User: I have a 65-residue minibinder for the ribonuclease VapC from Chloroflexota. How does the starting design sit on it?

Target: MKICLLRGKTQKLKRRPELNHYVLDSYAVLALLGNEPGASRVEKLMLQAQSGKIKLWMSLINLGEVAYIIERRWGVEKLRAMLAYLEATALLLAEVNKDQVLAAAHIKATYTVGYADAFAIALAKQHTAVLVTGDPEYRQLEHQIDIEWLAE

Starting design: SLMKLFKVLMEELLHSDFSKEEKLARAADLAKFNLNFAEHHPVGAPERKAEIREVVRDFKERLAQ

In silico complex, binder last:
């Protein structure tokens, strides 16, 4: 990465175009699936990812949280259909390795957030991504990561 | 809500390299999810179900060409 200084400003020269990265947490995915406030914004992000305009991520830990909520509420058949549907999308399901676990643990030790939330935050930091959520718990991290707040 | 995404996924499936039989099976799965979603959100559900069925009908007609 090259930095090109312009009068009173710092600019980074990119060698090639970079796509914007977004992370969906459990709240965002449940908002979409439940047609809650903010669902239309999450759908737009999914459409942009499908056309290759952005990279859209979700941690497998957050997928697990959505999965048990869906199974508890609507049963295993509905969960299976949801998983097949998400597989057809361009949503990137981030694998969980030791580095991700330790990054999430550090966040959990530092902030009062849920364990699954810590994985969403760690993933957002990893990709310099915008975290998309409506969960007010993330306000603690507004100065650490970029957050796009879903409508109420 | 999910109708725009559903239509995009169906269009991608139609133009995929899958066999005709695999396309039909995958289209049925996508439709099943959206019909199940409509069952859990009853306001406007008949209209959403009708639209889902129309998308599937159009898909089958175009696949048969």
């Amino acid at each position: 990465m090259k930095i090109c200084l312009l009068r009173g400003k710092t600019q980074k020269l990119k060698r090639r175009p970079e796509l914007n990265h977004y992370v969906l947490d459990s709240y965002a995915v449940l908002a979409l699936l439940g047609n809650e406030p903010g669902a239309s914004r999450v759908e737009k992000l999914m459409l942009q990812a499908q056309s290759g305009k952005i990279k859209l991520w979700m941690s497998l830990i957050n997928l697990g949280e959505v999965a048990y909520i869906i199974e508890r509420r609507w049963g295993v058949e509905k969960l299976r259909a949801m998983l097949a549907y998400l597989e057809a999308t361009a949503l990137l399901l981030a694998e969980v390795n030791k580095d991700q676990v330790l990054a999430a643990a550090h966040i959990k030790a530092t902030y009062t957030v849920g364990y699954a939330d810590a994985f969403a935050i760690a993933l957002a930091k990893q990709h310099t991504a915008v975290l998309v959520t409506g969960d007010p718990e993330y306000r603690q991290l507004e100065h650490q990561i970029d957050i796009e707040w879903l409508a109420e | 809500s999910l109708m725009k995404l559903f239509k995009v996924l169906m269009e991608e499936l139609l133009h995929s390299d899958f066999s005709k039989e695999e396309k039909l099976a995958r289209a049925a799965d996508l439709a099943k999810f959206n019909l199940n979603f409509a069952e859990h959100h009853p306001v406007g559900a008949p209209e959403r179900k009708a639209e889902i069925r129309e998308v599937v009908r159009d898909f089958k007609e175009r696949l048969a060409q």

Expert: It lays two helices across a mostly helical patch. From the first, binder L5, V8 and L9 cover a surface formed by target M46, L47, Q50 and Y85. From the second, binder F33 nestles among target L33, A81, M82 and Y85. All structures and binding changes here are computed predictions, with nothing measured at the bench.

User: Binder F33 has that central spot, and binder F37 touches target L33 and N35. Is F33Y+F37S a stronger binder?

Expert: No, it is predicted to be far weaker, with no reliable pose. A hydroxyl in a greasy hollow and the loss of a neighboring ring could each be costly.

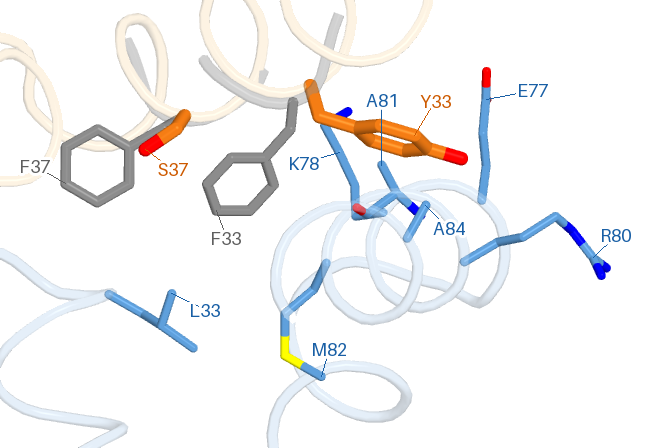
F33Y+F37S overlaid on the earlier pose near target L33, A81 and M82, with old side chains gray, new ones orange and target residues blue. Each close-up shows one of several predicted models, with close polar atoms joined by dashes; the description keeps to bonds found in a majority of the models.

User: Does F6H+F33Y+E39A improve recognition? Besides F33, it changes binder F6 and E39, which only graze target Y85 and K78, respectively.

Expert: No, predicted recognition worsens, and the placement is uncertain. F33Y is the natural suspect, since the other positions have so little contact, but it isn't tested alone.

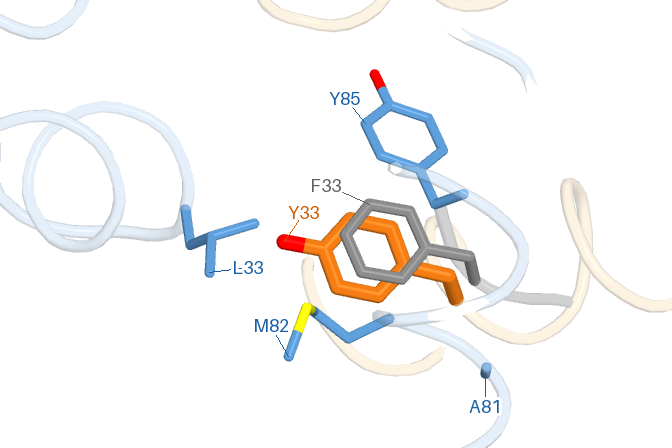
F33Y beside target L33, A81, M82 and Y85.

User: Binder L2 touches target L32, binder L9 lies against target Q50, Y85, A88 and T89, and binder N36 meets target K78. Does L2I+L9E+N36D weaken or strengthen binding?

Expert: It sharply weakens predicted binding, leaving no dependable pose. Burying a charge in place of L9 may be the main penalty.

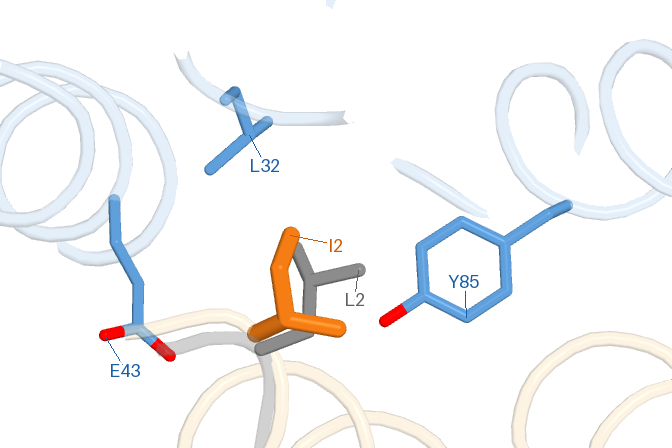
L2I overlaid on the earlier pose near target L32, E43 and Y85.

User: Where does L2F+L9Q+K32N stand? It changes binder L2 and L9 again, plus K32, which forms a salt bridge with target E77.

Expert: Behind the starting design in the prediction, without a settled pose. Glutamine makes position 9 polar and asparagine cannot form the salt bridge, so either could contribute.

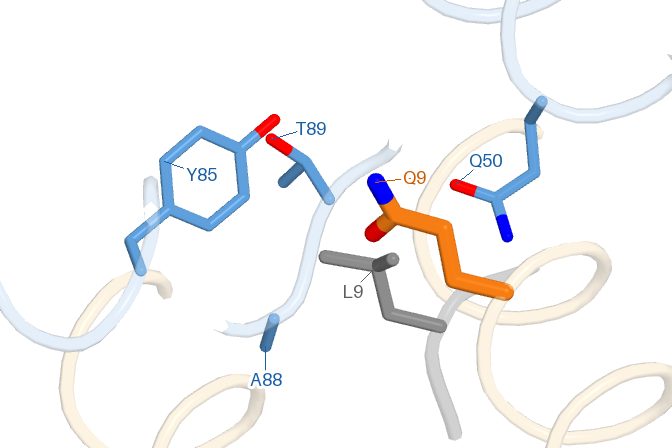
L9Q beside target Q50, Y85, A88 and T89.

User: Is L9Q+F33T worth synthesizing for tighter binding? Both original residues lean on target Y85.

Expert: No, it is expected to bind far worse, and it finds no convincing position. Both helices give up a large nonpolar side chain, probably leaving that tyrosine poorly covered.

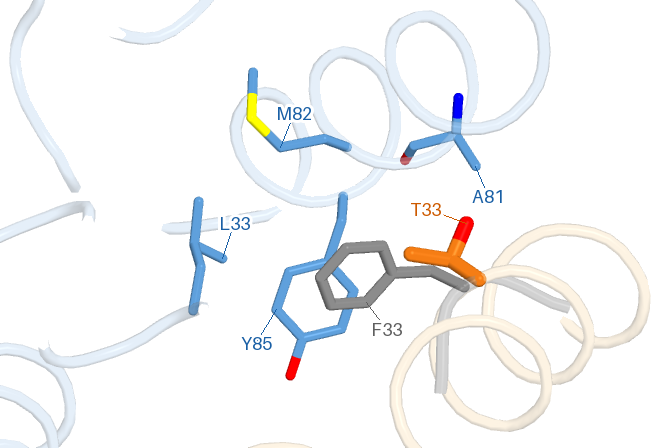
F33T overlaid on the earlier pose near target L33, A81, M82 and Y85.

User: Binder S1 brushes target N35 and E43, binder K32 pairs with target E77, and binder H40 rests on target W74 and K78. Is S1H+K32R+H40W stronger?

Expert: No, it is predicted to bind about as well, so the starting design stays. Binder W40 reaches target L33, G34, I70 and W74, and binder M3 gains a backbone hydrogen bond to target E43. Binder H1 remains peripheral, while R32 has no steady partner. The broader ring contact may offset the lost salt bridge.

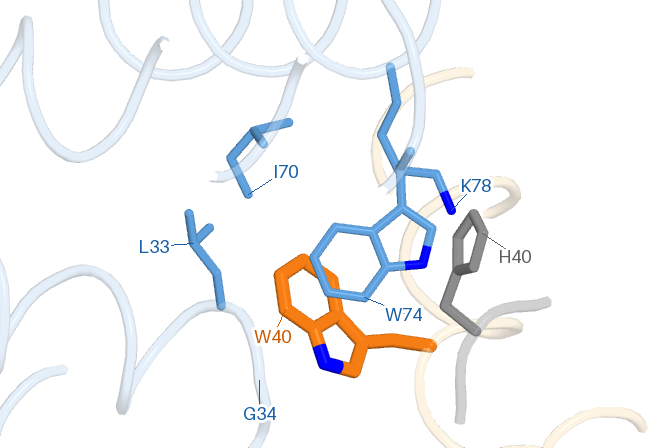
H40W among target L33, G34, I70, W74 and K78.

User: Binder E12 hydrogen-bonds to target Q50, while binder L30 touches target Y85 and binder N34 skims it. Does E12K+L30A+N34Y improve recognition?

Expert: No, modelled recognition is much worse, with no trustworthy pose. Alanine may leave a gap beside target Y85, though the charge reversal or the bulky new tyrosine could also matter.

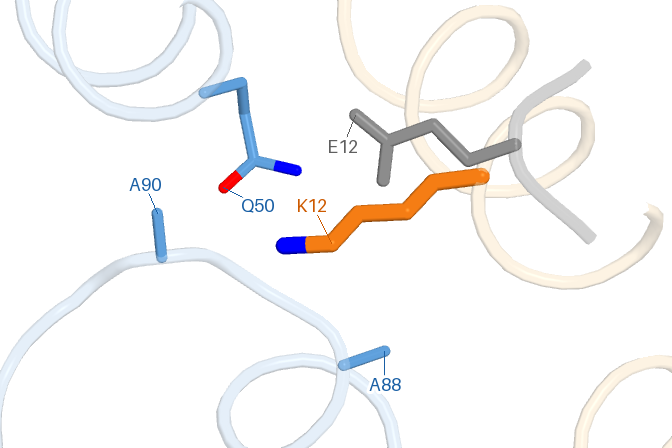
E12K near target Q50, A88 and A90.

User: Does L9Y+H40N weaken or strengthen binding? It replaces the binder leucine near target Y85 and the histidine against target W74.

Expert: It greatly weakens predicted binding, and the pose is unresolved. Tyrosine may be too large for the leucine's space, while asparagine offers target W74 less surface.

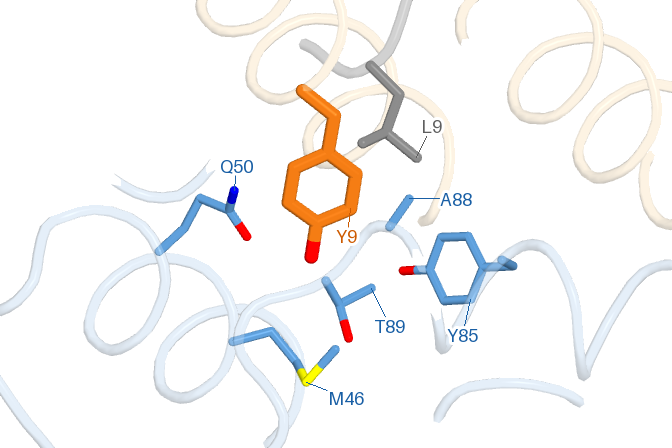
L9Y beside target M46, Q50, Y85, A88 and T89.

User: Binder S1 is peripheral, but binder L5 contacts target M46, L47, Y85 and E43, with a backbone hydrogen bond to the last. Where does S1D+L5V stand?

Expert: It is predicted to fall behind, with no firm placement. Valine is shorter and less suited to helices, and the aspartate might repel target E43.

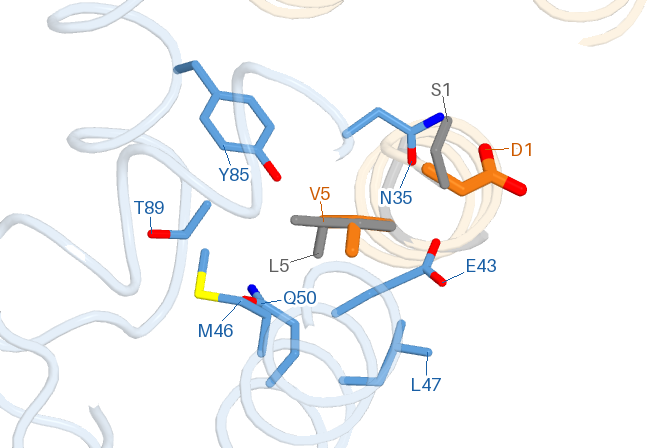
S1D+L5V near target N35, E43, M46, L47 and Y85.

User: Is E12Q+L30I worth making? These are the binder residues that hydrogen-bond to target Q50 and touch target Y85, respectively.

Expert: Likely yes: predicted binding improves, and this becomes the working design. Binder Q12 hydrogen-bonds to both the side chain and backbone of target Q50, and binder I30 touches target A88 as well as Y85. Binder D29 gains contact with target A84, while binder L5 loses Y85. Unlike glutamate, glutamine can donate a hydrogen bond, which may help, although the two mutations share the credit.

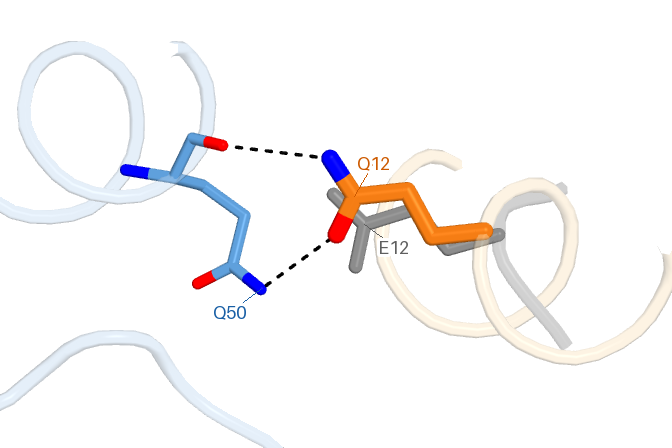
E12Q beside target Q50.

User: In this working design, binder L2 contacts target L32 and E43, binder L9 meets target Q50, Y85 and T89, and binder E39 grazes target K78. Is L2E+L9N+E39L stronger?

Expert: No, it is computed to be far weaker and has no credible pose. Two interface leucines turn polar, which probably costs nonpolar contact and puts a negative charge near target E43.

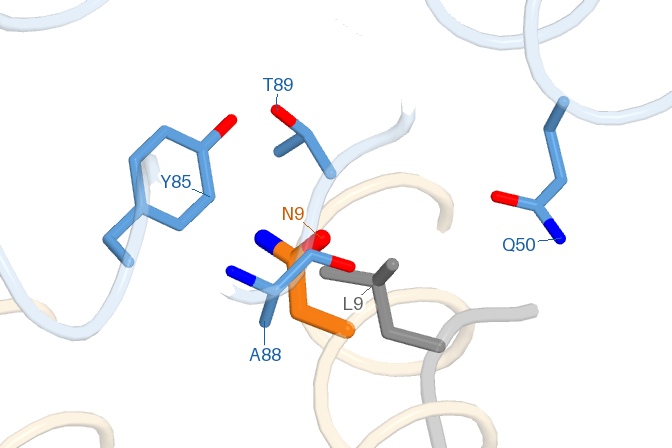
L9N beside target Q50, Y85, A88 and T89.

User: Does S1H+L9S+F33Y improve recognition? Binder S1 just brushes target E43, while binder L9 and F33 still flank target Y85.

Expert: No, predicted recognition drops steeply, with the placement in doubt. S1H appeared in a neutral variant, so the hydroxyls introduced at the central positions seem likelier causes.

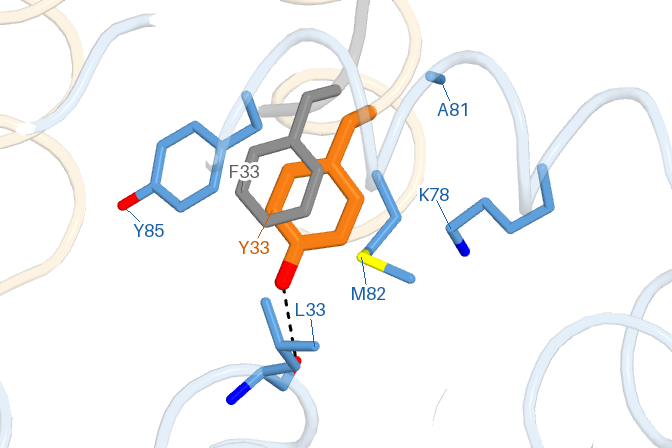
F33Y among target L33, K78, A81, M82 and Y85.

User: Binder R26 has no steady partner, binder I30 touches target Y85 and A88, and binder F37 now touches target L33 and W74. Does R26K+I30L+F37H weaken or strengthen binding?

Expert: It weakens binding in the prediction. Binder H37 touches target L33 and hydrogen-bonds to its backbone but misses W74, and binder L30 lacks the A88 contact. Binder K26 stays unengaged and L5 regains target Y85, while Q12 sits less snugly on target Q50. Binder K32 also comes near the like-charged target R80. That repulsion and the lost contacts may outweigh the gains.

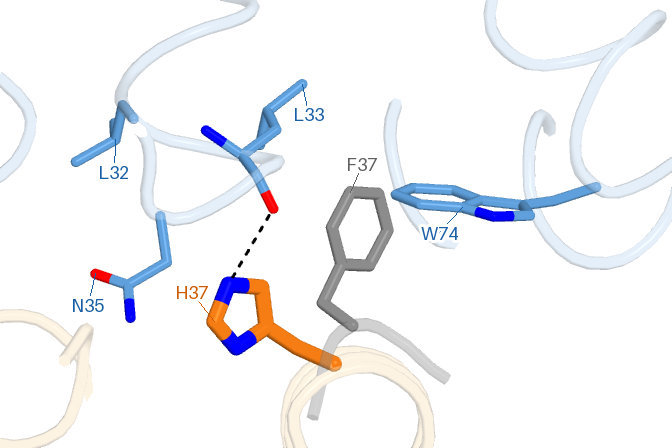
F37H near target L32, L33, N35 and W74.

User: Binder N34 only skims target Y85, and binder L35 has no consistent target contact. Where does N34Q+L35F stand?

Expert: Ahead in predicted binding, so it becomes the working design, keeping E12Q+L30I. Neither new side chain gains contact. Elsewhere, binder L5 meets target Y85, binder K32 meets target E77, and binder H41 hydrogen-bonds to the backbone of target G34, though binder Q12 is less snug against target Q50. The effect may be indirect, perhaps because glutamine favors a helix more than asparagine does.

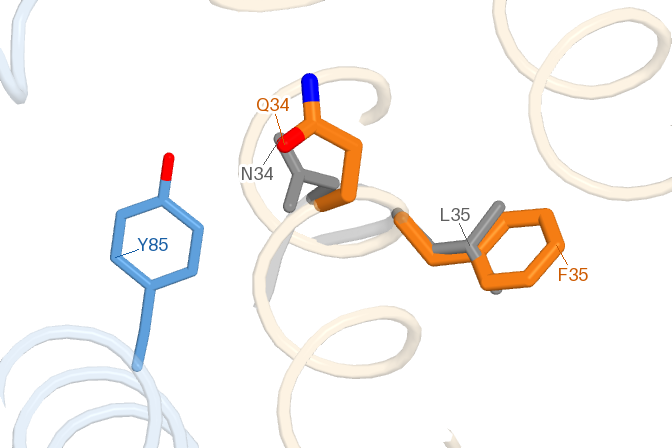
N34Q+L35F with target Y85.

User: Is S1N+L2E+L5Y worth synthesizing? Binder S1 is now unengaged, binder L2 touches target L32 and E43, and binder L5 fills the space by target E43, M46, L47 and Y85.

Expert: No, it is expected to bind much worse, and no clear pose emerges. Tyrosine may crowd position 5, and the glutamate may repel target E43.

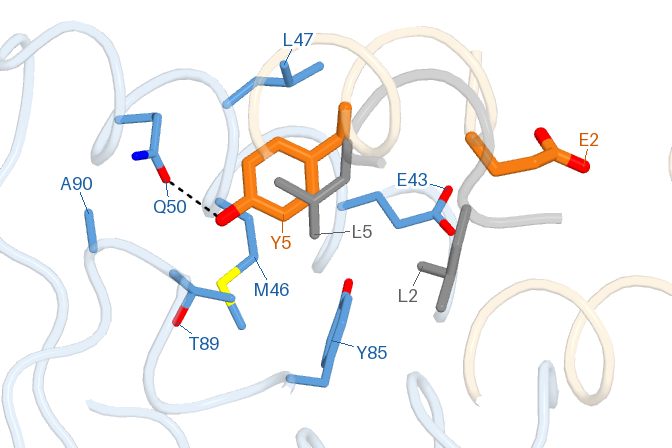
L2E+L5Y near target E43, M46, L47 and Y85.

User: Binder N36 touches target K78, and binder F37 touches target L33. Binder H41 lies against target G34 and N35, hydrogen-bonding to the G34 backbone. Is N36M+F37H+H41F stronger?

Expert: Yes, it is predicted to be stronger, and all three mutations join the working design. Binder M36 spans target E77 and K78, binder H37 touches target L33 and hydrogen-bonds to its backbone, and binder F41 covers target G34 and N35 without the old hydrogen bond. Binder L2 loses its side-on contact with target E43. Methionine's longer reach may help. F37H also appeared in a weaker variant, so its own contribution is unclear.

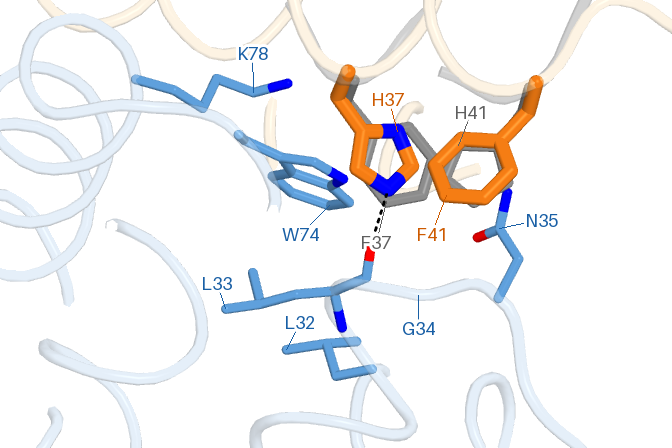
F37H+H41F near target L33, G34, N35 and W74.

User: Does F33Q+F41I improve recognition? Binder F33 still sits among target L33, A81, M82 and Y85, and binder F41 covers target G34 and N35.

Expert: No, predicted recognition is far worse. Binder Q33 keeps target M82 and Y85 and hydrogen-bonds to the L33 backbone, but loses the nonpolar contacts with L33 and A81. Binder I41 hardly reaches target N35, and binder L5, M36 and H37 each lose contact too. New salt bridges, from binder R26 to target E87 and binder D29 to target R80, apparently cannot replace the fit of the two rings.

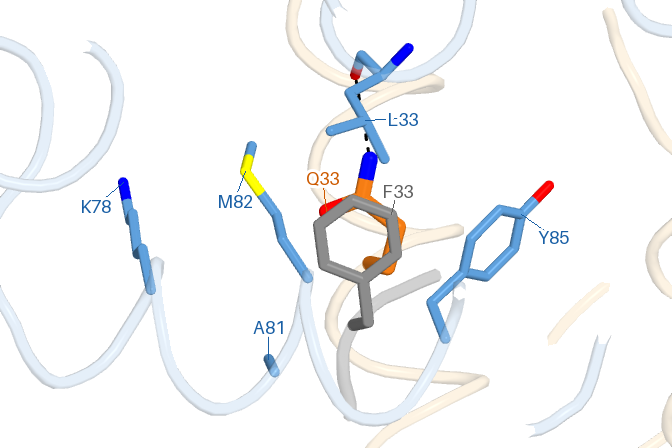
F33Q among target L33, K78, A81, M82 and Y85.

User: Does V8H+K32V+F41I weaken or strengthen binding? Binder V8 touches target L47 and Q50, binder K32 pairs with target E77, and binder F41 lies over target G34 and N35.

Expert: It weakens modelled binding considerably. Binder H8 keeps the same partners, but V32 only grazes target A81 and I41 retains just target N35. Binder M36 loses target E77, while binder H37 gains a hydrogen bond to the target L32 backbone. Losing both the salt bridge and the cover over target G34 plausibly loosens the second helix.

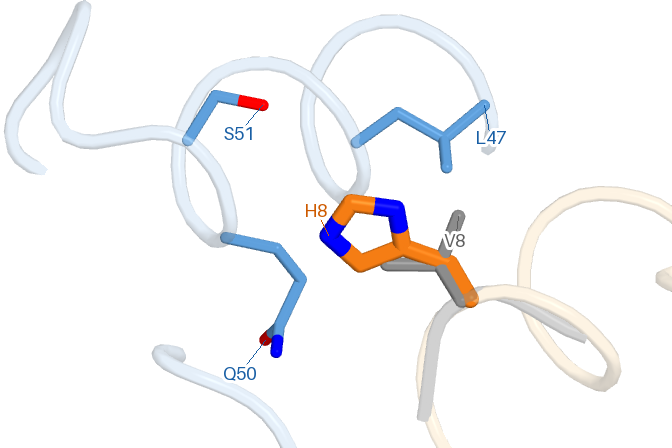
V8H near target L47, Q50 and S51.

User: Where does L5F+V8A+F41L stand? Binder L5 and V8 both rest on target L47, and binder F41 covers target G34 and N35.

Expert: Far behind in the prediction, without a dependable pose. Phenylalanine may overfill position 5, alanine may underfill position 8, and leucine lacks the flat face of F41.

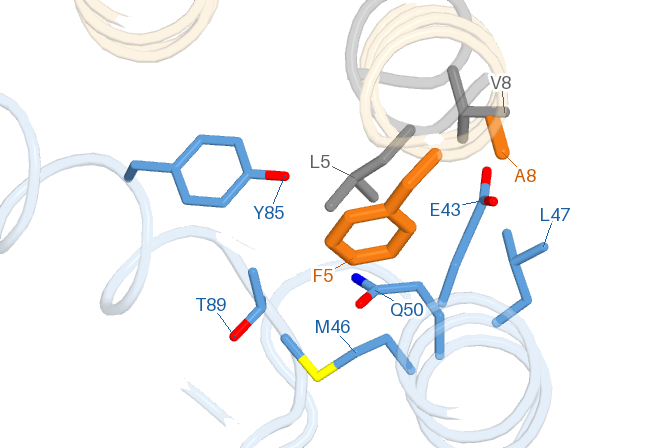
L5F+V8A near target E43, M46, L47, Q50 and Y85.

User: Which design comes out best overall?

Expert: The one carrying E12Q+L30I+N34Q+L35F+N36M+F37H+H41F. It is predicted to bind far better than the start, with a confidently modelled interface.

Final design: SLMKLFKVLMEQLLHSDFSKEEKLARAADIAKFQFMHAEHFPVGAPERKAEIREVVRDFKERLAQ

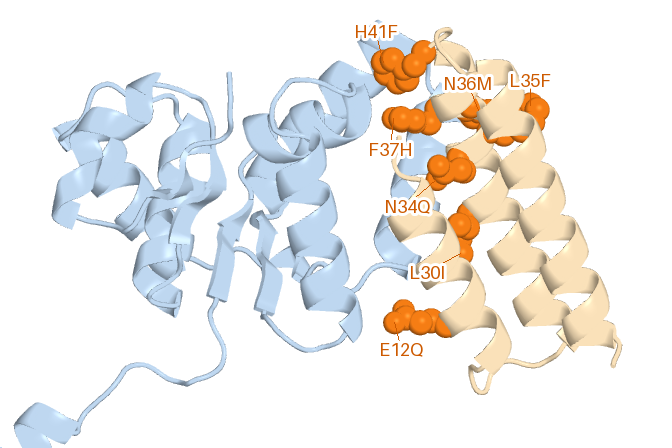
The final complex, with the target pale blue, the binder pale orange and side chains that differ from the start as orange spheres.

User: So what does this target want from a binder?

Expert: The predictions favor a closely fitted nonpolar core around target Y85: leucines at binder positions 5 and 9, isoleucine at 30 and phenylalanine at 33, with L2 and V8 alongside.

Around that core, they favor binder Q12 hydrogen-bonding to target Q50, binder K32 pairing with target E77, and binder M36 reaching along target E77 and K78. Binder H37 supplies a hydrogen bond to the target L33 backbone, and rings at binder 40 and 41 cover target W74 and G34, respectively. Binder Q34 and F35 may help indirectly.

They argue against polar or charged side chains at binder 9 and 33, even tyrosine, against resizing L5, and against swapping F41 for a branched aliphatic residue. Every variant changes several positions, so these preferences are inferred from combinations.